# Design review: a nanobody against the molecular chaperone TorD

Target, TorD from Geovibrionaceae: MNVNEVCETHKGRDVTFNIFSRVFNDVPDDFSDKLAADTCAYLVSVAEASENGDLKKGAQILNTLLPADKSNLESWFAENRLDRAKDFTFLFVLGQGSVSSYESVYRSPERLIKQEPWSEVKAAYALNGFKKADSNKTIEDHVSLELQFMGLLSKKAAELLQNEDFDGAEIKLKAQKDFYNNHIIKWVPDFCDKVISKSERLHTQFYVAYAYLLKGFLTEDMLFLEDLLGG

Starting nanobody, numbered sequentially along its chain: QVQLVESGGGLVQAGGSLRLSCAASGFIDNIYLTAWYRQAPGKQRELVAAILKDDGTFYADFVKGRFTISRGNAKNTVYLQMNSLSVEDTAVYYCATRVRGGYTGEFDYWGQGTQVTVSS

Backbone model:
Amino acid sequence: MNVNEVCETHKGRDVTFNIFSRVFNDVPDDFSDKLAADTCAYLVSVAEASENGDLKKGAQILNTLLPADKSNLESWFAENRLDRAKDFTFLFVLGQGSVSSYESVYRSPERLIKQEPWSEVKAAYALNGFKKADSNKTIEDHVSLELQFMGLLSKKAAELLQNEDFDGAEIKLKAQKDFYNNHIIKWVPDFCDKVISKSERLHTQFYVAYAYLLKGFLTEDMLFLEDLLGG
Amino acid sequence: QVQLVESGGGLVQAGGSLRLSCAASGFIDNIYLTAWYRQAPGKQRELVAAILKDDGTFYADFVKGRFTISRGNAKNTVYLQMNSLSVEDTAVYYCATRVRGGYTGEFDYWGQGTQVTVSS
């Protein structure tokens, strides 16, 4: 690939990380519904073109969920927001046995927030200039922030490539590979599997579709990044 | 800051009814979810019911249509109507809220609880 194609690839990776970050961040609102409406056809197209089984499954579920007439998707998402808000709340907010969105819960011996994985994630953020807004109460090892961090690294890599700073871009991409290996792969696939396991309890299959898409995307993106970096 | 005050608990005979109230004060405009939890002695705290700002409701399976969560005319109060009470409903009932900008797996504010005791 030439420099422009590599730069555009990393811009696409940034966007994709932020789609998943936003989907799993909080209850649906006008912004997240517009984002879903604007991007779901793209995600389905990319997923259907892949040989990855999780991506294909996610695309199949999402296609079944969406209306046949896609000319008014923004209105359609707004009309079904309540059911998706119920599912988000059931999955991630209410009750014991909900799906935890924090790395420390999956990886610490006591299954608690703010454990050693959280400290490691904070350190990785600091080393790479990632800082959540002061008003943001999210604990740093939340899935949405870890994905947003990956998006930021892709964005920075694209900016550095645009400015012909190839060594700087490589540093950012190596930081992504390290964060995949030390954090993302160790829990986010399990997070996706837990969402999928709740499918019979949900009003819609929206989060199941996006869990399959996220799981498949992470697999393919890790392979892409390893190939790019010669590893 | 948000403060939550529960009221309406007490002693009631089996088959009876109680109405719990959760009154919120402070910076309440960002509340998007209010829930009732309960905890019996020696048991884990469990969800009873919840209501979204957009009026989506949730009920635990054990509620079985006996309880109704609702919002008062003023947006700062949420009610739990509890009918057909049985001794298994005896617990401390807690109100909890989550605000926009708060995040998954944590309610941002909790009340101190109100005791419900159902006698046979």

All structures and effects described here were computed, and none was measured experimentally.

## Round 1

Ala35Ser in CDR1 and Asp108Leu in CDR3 had a strongly negative predicted effect. Neither original residue had a steady contact with TorD, yet the variant could not be placed reliably on it. The contacts did not explain the loss, and the starting nanobody remained the working design.

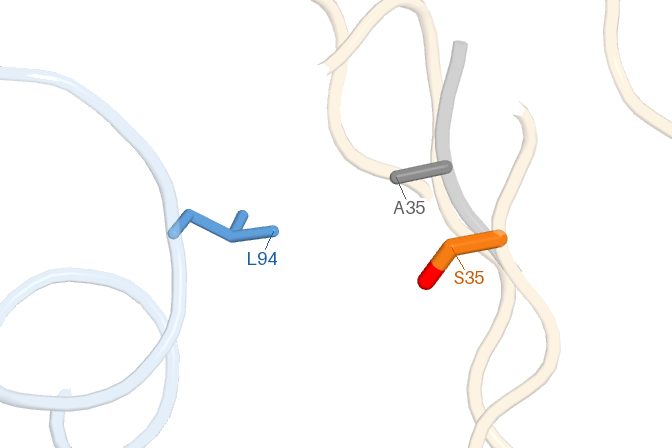
Ala35Ser near target Leu94, with the old side chain gray, the new one orange and the target blue. These views use one predicted model apiece and draw its polar contacts as dashes; the description keeps to bonds found in a majority of the models.

## Round 2

With Phe58Pro in CDR2 and Phe107Met in CDR3, predicted affinity was far lower. Phe58 had rested against target Lys86, Thr89 and Leu94, and Phe107 against target Val93 and Leu94. No dependable complex emerged, perhaps because both rings were lost or because proline distorted the backbone.

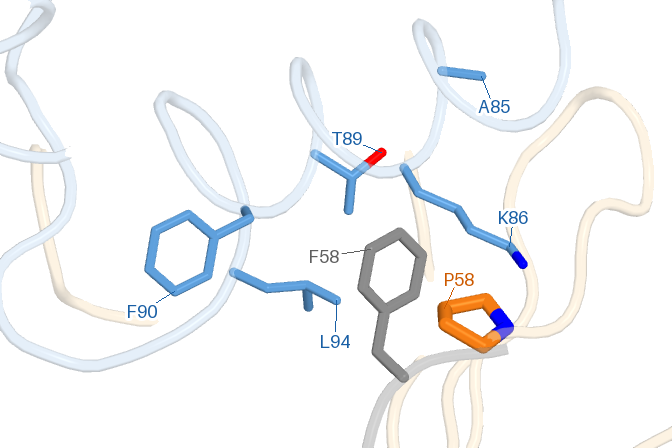
Phe58Pro with target Lys86, Thr89, Phe90 and Leu94.

## Round 3

Tyr32Leu in CDR1 and Ala50Lys in CDR2 lowered predicted affinity sharply. Tyr32 had contacted target Val27, and Ala50 target Leu94. The new binding mode was uncertain, but a long, charged lysine plausibly fitted poorly where a methyl group had met a hydrophobic side chain.

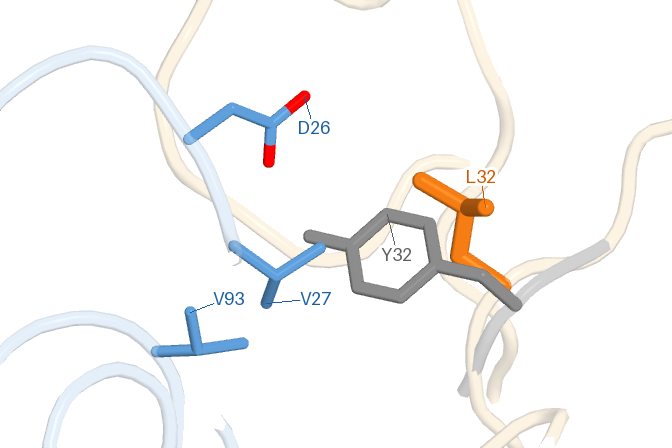
Tyr32Leu, overlaid on the earlier pose, with target Asp26, Val27 and Val93.

## Round 4

Arg98Lys and Gly105Asn, both in CDR3, had a positive predicted effect and entered the working design. Lys98 kept the contact with target Val93. Gly105 had offered only a backbone hydrogen bond to target Phe92, whereas Asn105 bonded to that backbone and to target Ser101, and lay against target Tyr102. The added amide was the likelier source of the gain, although it was not tested alone.

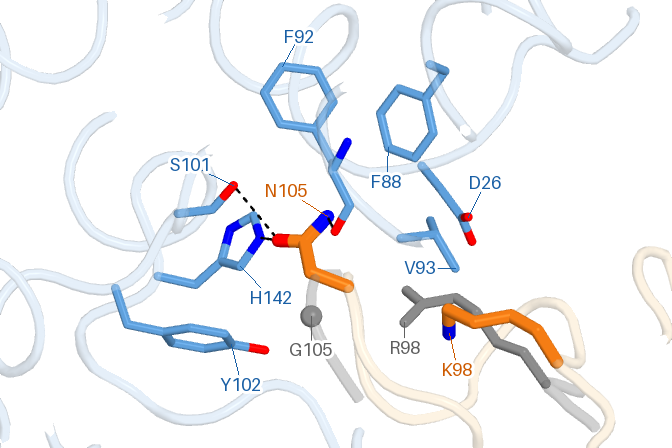
Gly105Asn and Arg98Lys with target Phe92, Val93, Ser101 and Tyr102.

## Round 5

Pairing Tyr32Leu with Leu52Asn in CDR2 gave much lower predicted affinity. Tyr32 had met target Val27, while Leu52 had leaned on helical target residues Ala85 and Lys86. No trustworthy arrangement was found; polar asparagine may have replaced that nonpolar contact poorly.

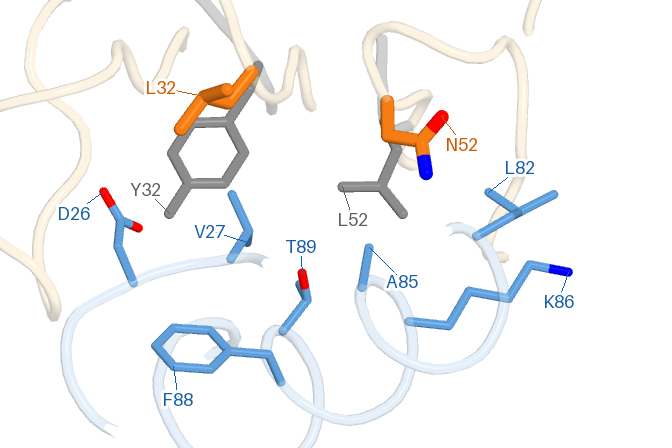
Tyr32Leu and Leu52Asn with target Val27, Ala85 and Lys86.

## Round 6

For Phe58Tyr with Gly101Phe in CDR3, the predicted effect was negative. Tyr58 kept the ring's contacts, reached target Phe90 and hydrogen-bonded to the backbone of target Lys86 and Asp87. Phe101, like glycine, only grazed target Asp26. Elsewhere, binder Tyr37 bonded to the target Leu94 backbone, but binder Arg100 approached target Arg22. Repulsion between these arginines may have outweighed the new bonds.

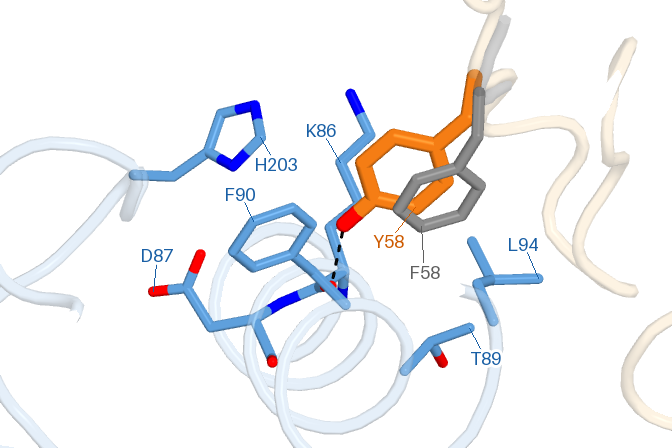
Phe58Tyr with target Lys86, Asp87, Thr89, Phe90 and Leu94.

## Round 7

The CDR3 substitutions Arg100Lys and Phe107Gly left predicted affinity far lower. Arg100 had formed a salt bridge with target Asp29 and hydrogen bonds to the backbone of target Val27 and Pro28. The variant's position was unresolved. Lysine probably could not reproduce arginine's bonding pattern, and glycine removed the side chain facing target Val93 and Leu94.

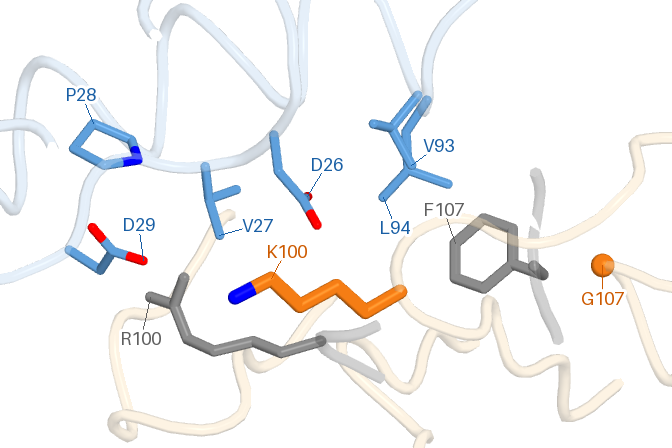
Arg100Lys and Phe107Gly with target Val27, Pro28, Asp29, Val93 and Leu94.

## Round 8

Leu33Ser in CDR1, combined with Phe58Tyr, had a large negative predicted effect. Leu33 had covered target Thr89 and Val93, beside the patch under Phe58. The new contacts could not be established, but small, polar serine likely left that surface poorly covered.

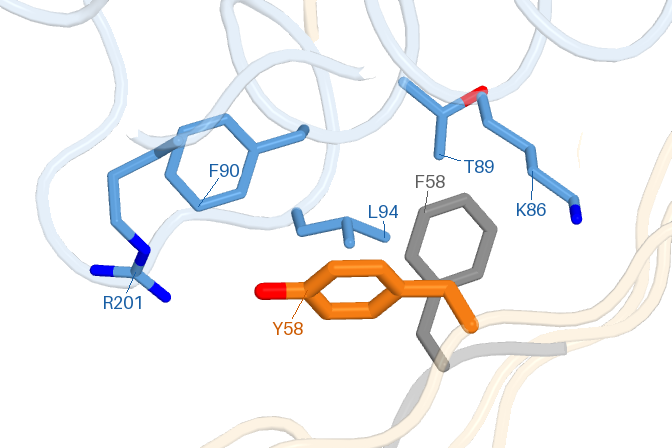
Phe58Tyr with target Lys86, Thr89, Phe90 and Leu94.

## Round 9

After Gly56Asp in CDR2 and Phe107Ile, predicted affinity was much lower. Gly56 had skimmed target Leu82 and Lys86, and Phe107 had met target Val93 and Leu94. With no reliable complex, the aspartate's charge, the loss of glycine's flexibility and isoleucine's branching all remained possible causes.

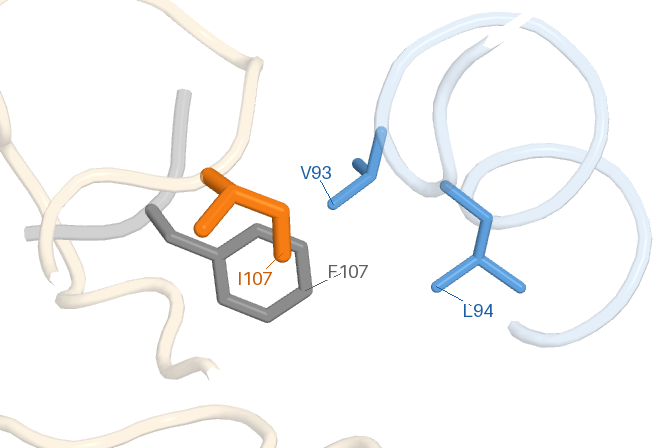
Phe107Ile with target Val93 and Leu94.

## Round 10

Tyr32Leu with Asn105Tyr produced a strongly negative predicted effect. The variant could not be positioned with confidence. The ring facing target Val27 was gone, and tyrosine may have been too bulky for asparagine's site among target Phe92, Ser101 and Tyr102.

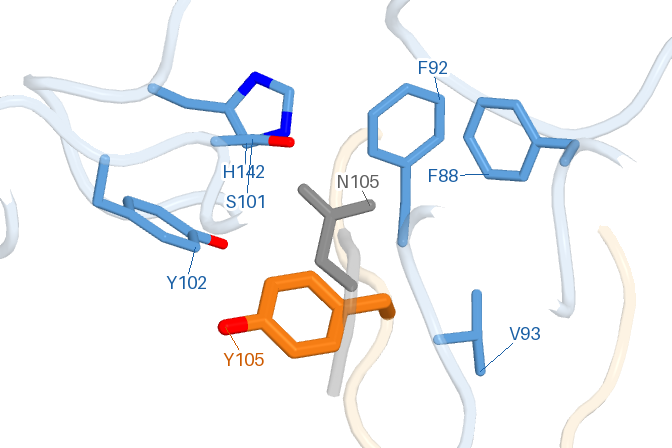
Asn105Tyr with target Phe92, Ser101, Tyr102 and His142.

## Round 11

Leu33Val and the CDR3 substitution Tyr103His left predicted affinity essentially unchanged and were not kept. Val33 retained target Thr89 but lost Val93, while binder Leu52 also reached that threonine. His103 settled against target Thr138, where tyrosine had only brushed target Lys137. Small gains and losses may have cancelled.

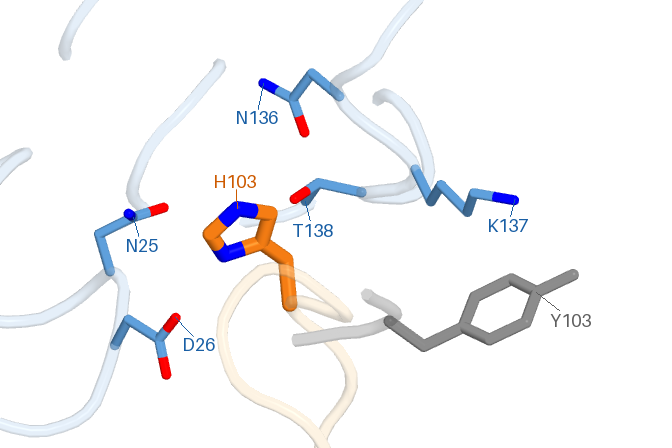
Tyr103His with target Asn25, Lys137 and Thr138.

## Round 12

Together, Leu33Ser and Arg100Ser lowered predicted affinity greatly. No credible complex was obtained. The serines were presumably too small to replace either leucine's contact with target Thr89 and Val93 or arginine's reach to target Asp29, and the salt bridge's positive charge was gone.

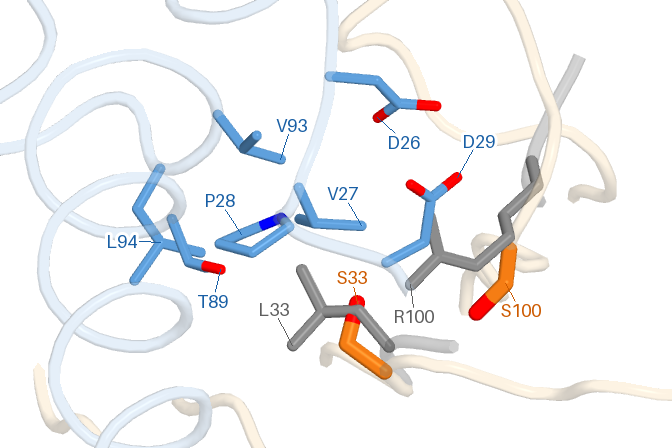
Arg100Ser and Leu33Ser with target Val27, Asp29, Thr89 and Val93.

## Round 13

Asp54Glu and Asp55Gly in CDR2 gave higher predicted affinity, and both joined the working design. Position 54 still only grazed target Leu82, and position 55 still had no steady partner. Binder Tyr37 gained a hydrogen bond to the target Leu94 backbone. The local contacts did not explain the improvement, which may have come indirectly from loop flexibility or reduced charge.

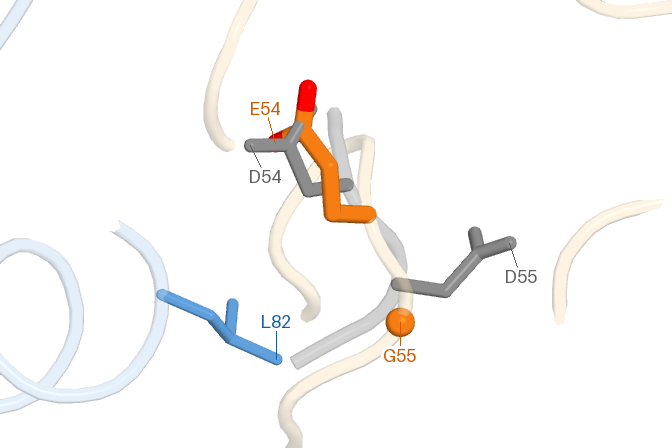
Asp54Glu and Asp55Gly with target Leu82.

## Round 14

Phe58Asp with Thr104Leu in CDR3 had a large negative predicted effect. Leu104 contacted target Asn25, Asp26, Thr138 and His142, where threonine had by now made only slight contact. However, Asp58 lost target Lys86 and Thr89 and merely skimmed Phe90 and Leu94, while binder Gly101 lost its backbone bond to target Asp26. Replacing a ring with a charge on this largely nonpolar patch seemed the likelier cause.

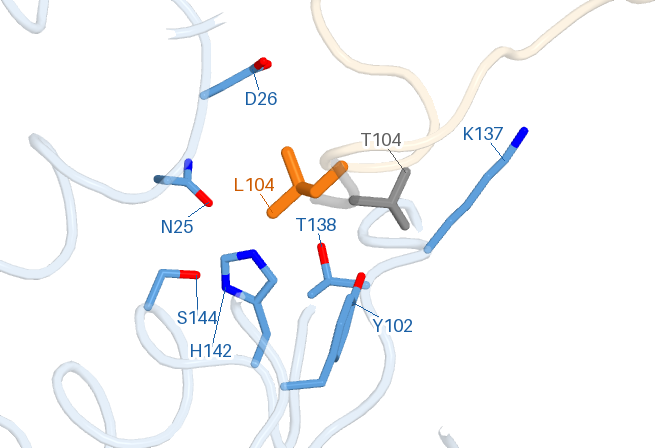
Thr104Leu with target Asn25, Asp26, Tyr102, Thr138 and His142.

## Round 15

With Gly101Leu and Asn105Phe, predicted affinity fell steeply. In the working design, Gly101 bonded to target Asp26, and Asn105 lay against target Phe92 while bonding to Ser101 and His142. The variant had no convincing placement; the larger hydrophobic residues may have crowded CDR3, and phenylalanine lacked the amide's bonding groups.

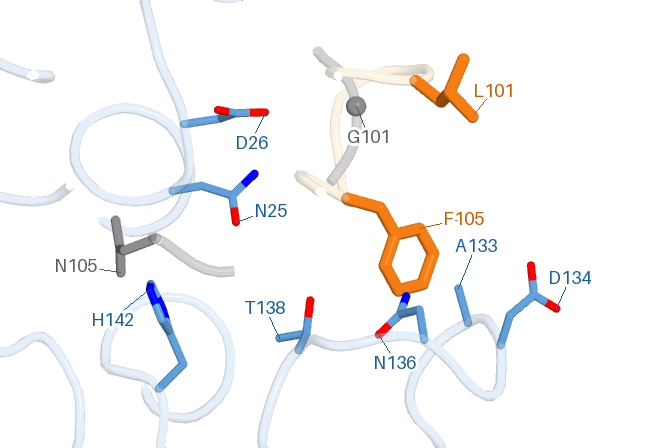
Asn105Phe and Gly101Leu, overlaid on the earlier pose, with target Asn25, Asp26, Thr138 and His142.

## Round 16

For Gly102Ser and Phe107Leu in CDR3, the predicted effect was positive, and both were carried forward. Position 102 exchanged a faint contact with target Thr138 for one with Asn25. Leu107 only brushed target Val93, giving up the ring's contact with Leu94. Binder Leu33 now reached that leucine, and binder Tyr103 met target Asn25 and formed a backbone-to-backbone hydrogen bond with Ile139. The benefit therefore probably came from neighbouring residues settling differently.

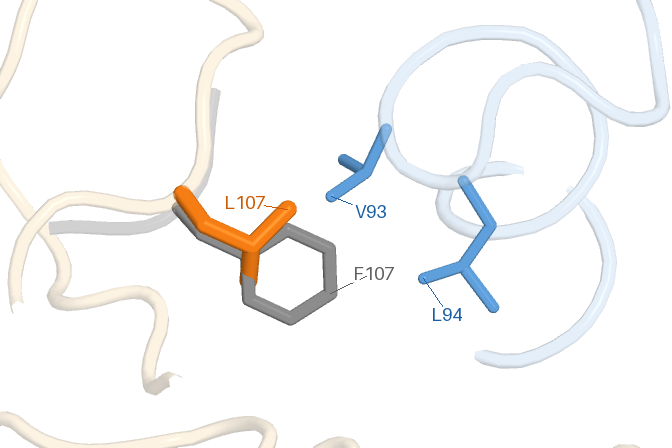
Phe107Leu with target Val93 and Leu94.

## Round 17

Tyr32Asn and Phe58Val resulted in far lower predicted affinity and were discarded. The binding geometry was left uncertain. Both substitutions removed aromatic rings, probably reducing coverage of target Val27 and of target Lys86, Thr89 and Leu94.

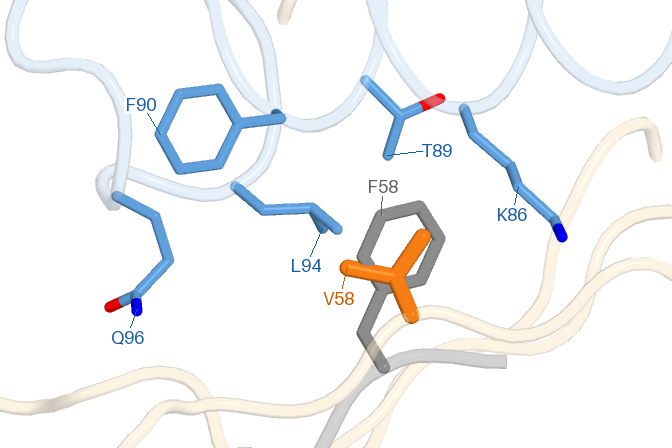
Phe58Val with target Lys86, Thr89, Phe90 and Leu94.

## The final design

The best design was the working design from round 16: QVQLVESGGGLVQAGGSLRLSCAASGFIDNIYLTAWYRQAPGKQRELVAAILKEGGTFYADFVKGRFTISRGNAKNTVYLQMNSLSVEDTAVYYCATKVRGSYTNELDYWGQGTQVTVSS

It carried Asp54Glu, Asp55Gly, Arg98Lys, Gly102Ser, Gly105Asn and Phe107Leu. Its predicted affinity was far higher than the starting nanobody's, and its interface was modelled with confidence.

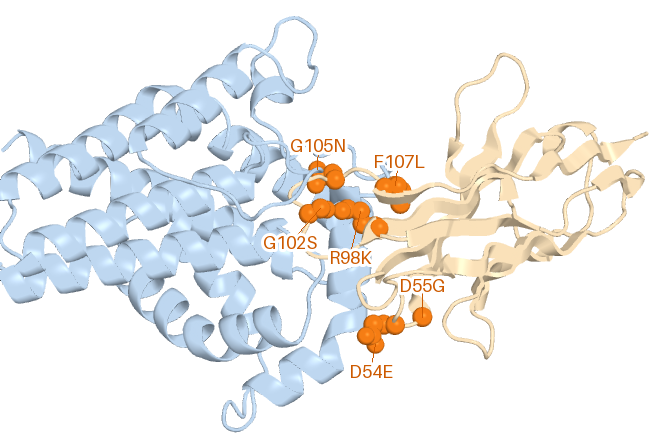
The final complex, with TorD pale blue, the nanobody pale orange and side chains differing from the start as orange spheres.

## What TorD wants from a binder

The predictions favored hydrophobic coverage of the target's helix and loop from Ala85 to Leu94, supplied by binder Leu33, Leu47, Ala50, Leu52 and Phe58. Binder Lys98 met target Val93, and the aromatic Tyr32 met target Val27.

In CDR3, they favored specific polar contacts: arginine at 100 for target Asp29 and the nearby backbone, glycine at 101 for target Asp26, and a compact amide at 105 for target Ser101 and His142. Binder Tyr103 bonded to target Ile139 and Gln148, Thr104 bonded to target Tyr102, and Asp108 and Tyr109 met target Lys137.

The predictions disfavored variants that replaced binder Tyr32, Phe58 or Arg100, put polar residues at 33, 50 or 52, or added large hydrophobic residues at 101 or 105. Valine was tolerated at 33, and leucine was the only replacement at 107 to accompany a gain. Because every substitution was made in a pair, these preferences remained inferences about the individual positions.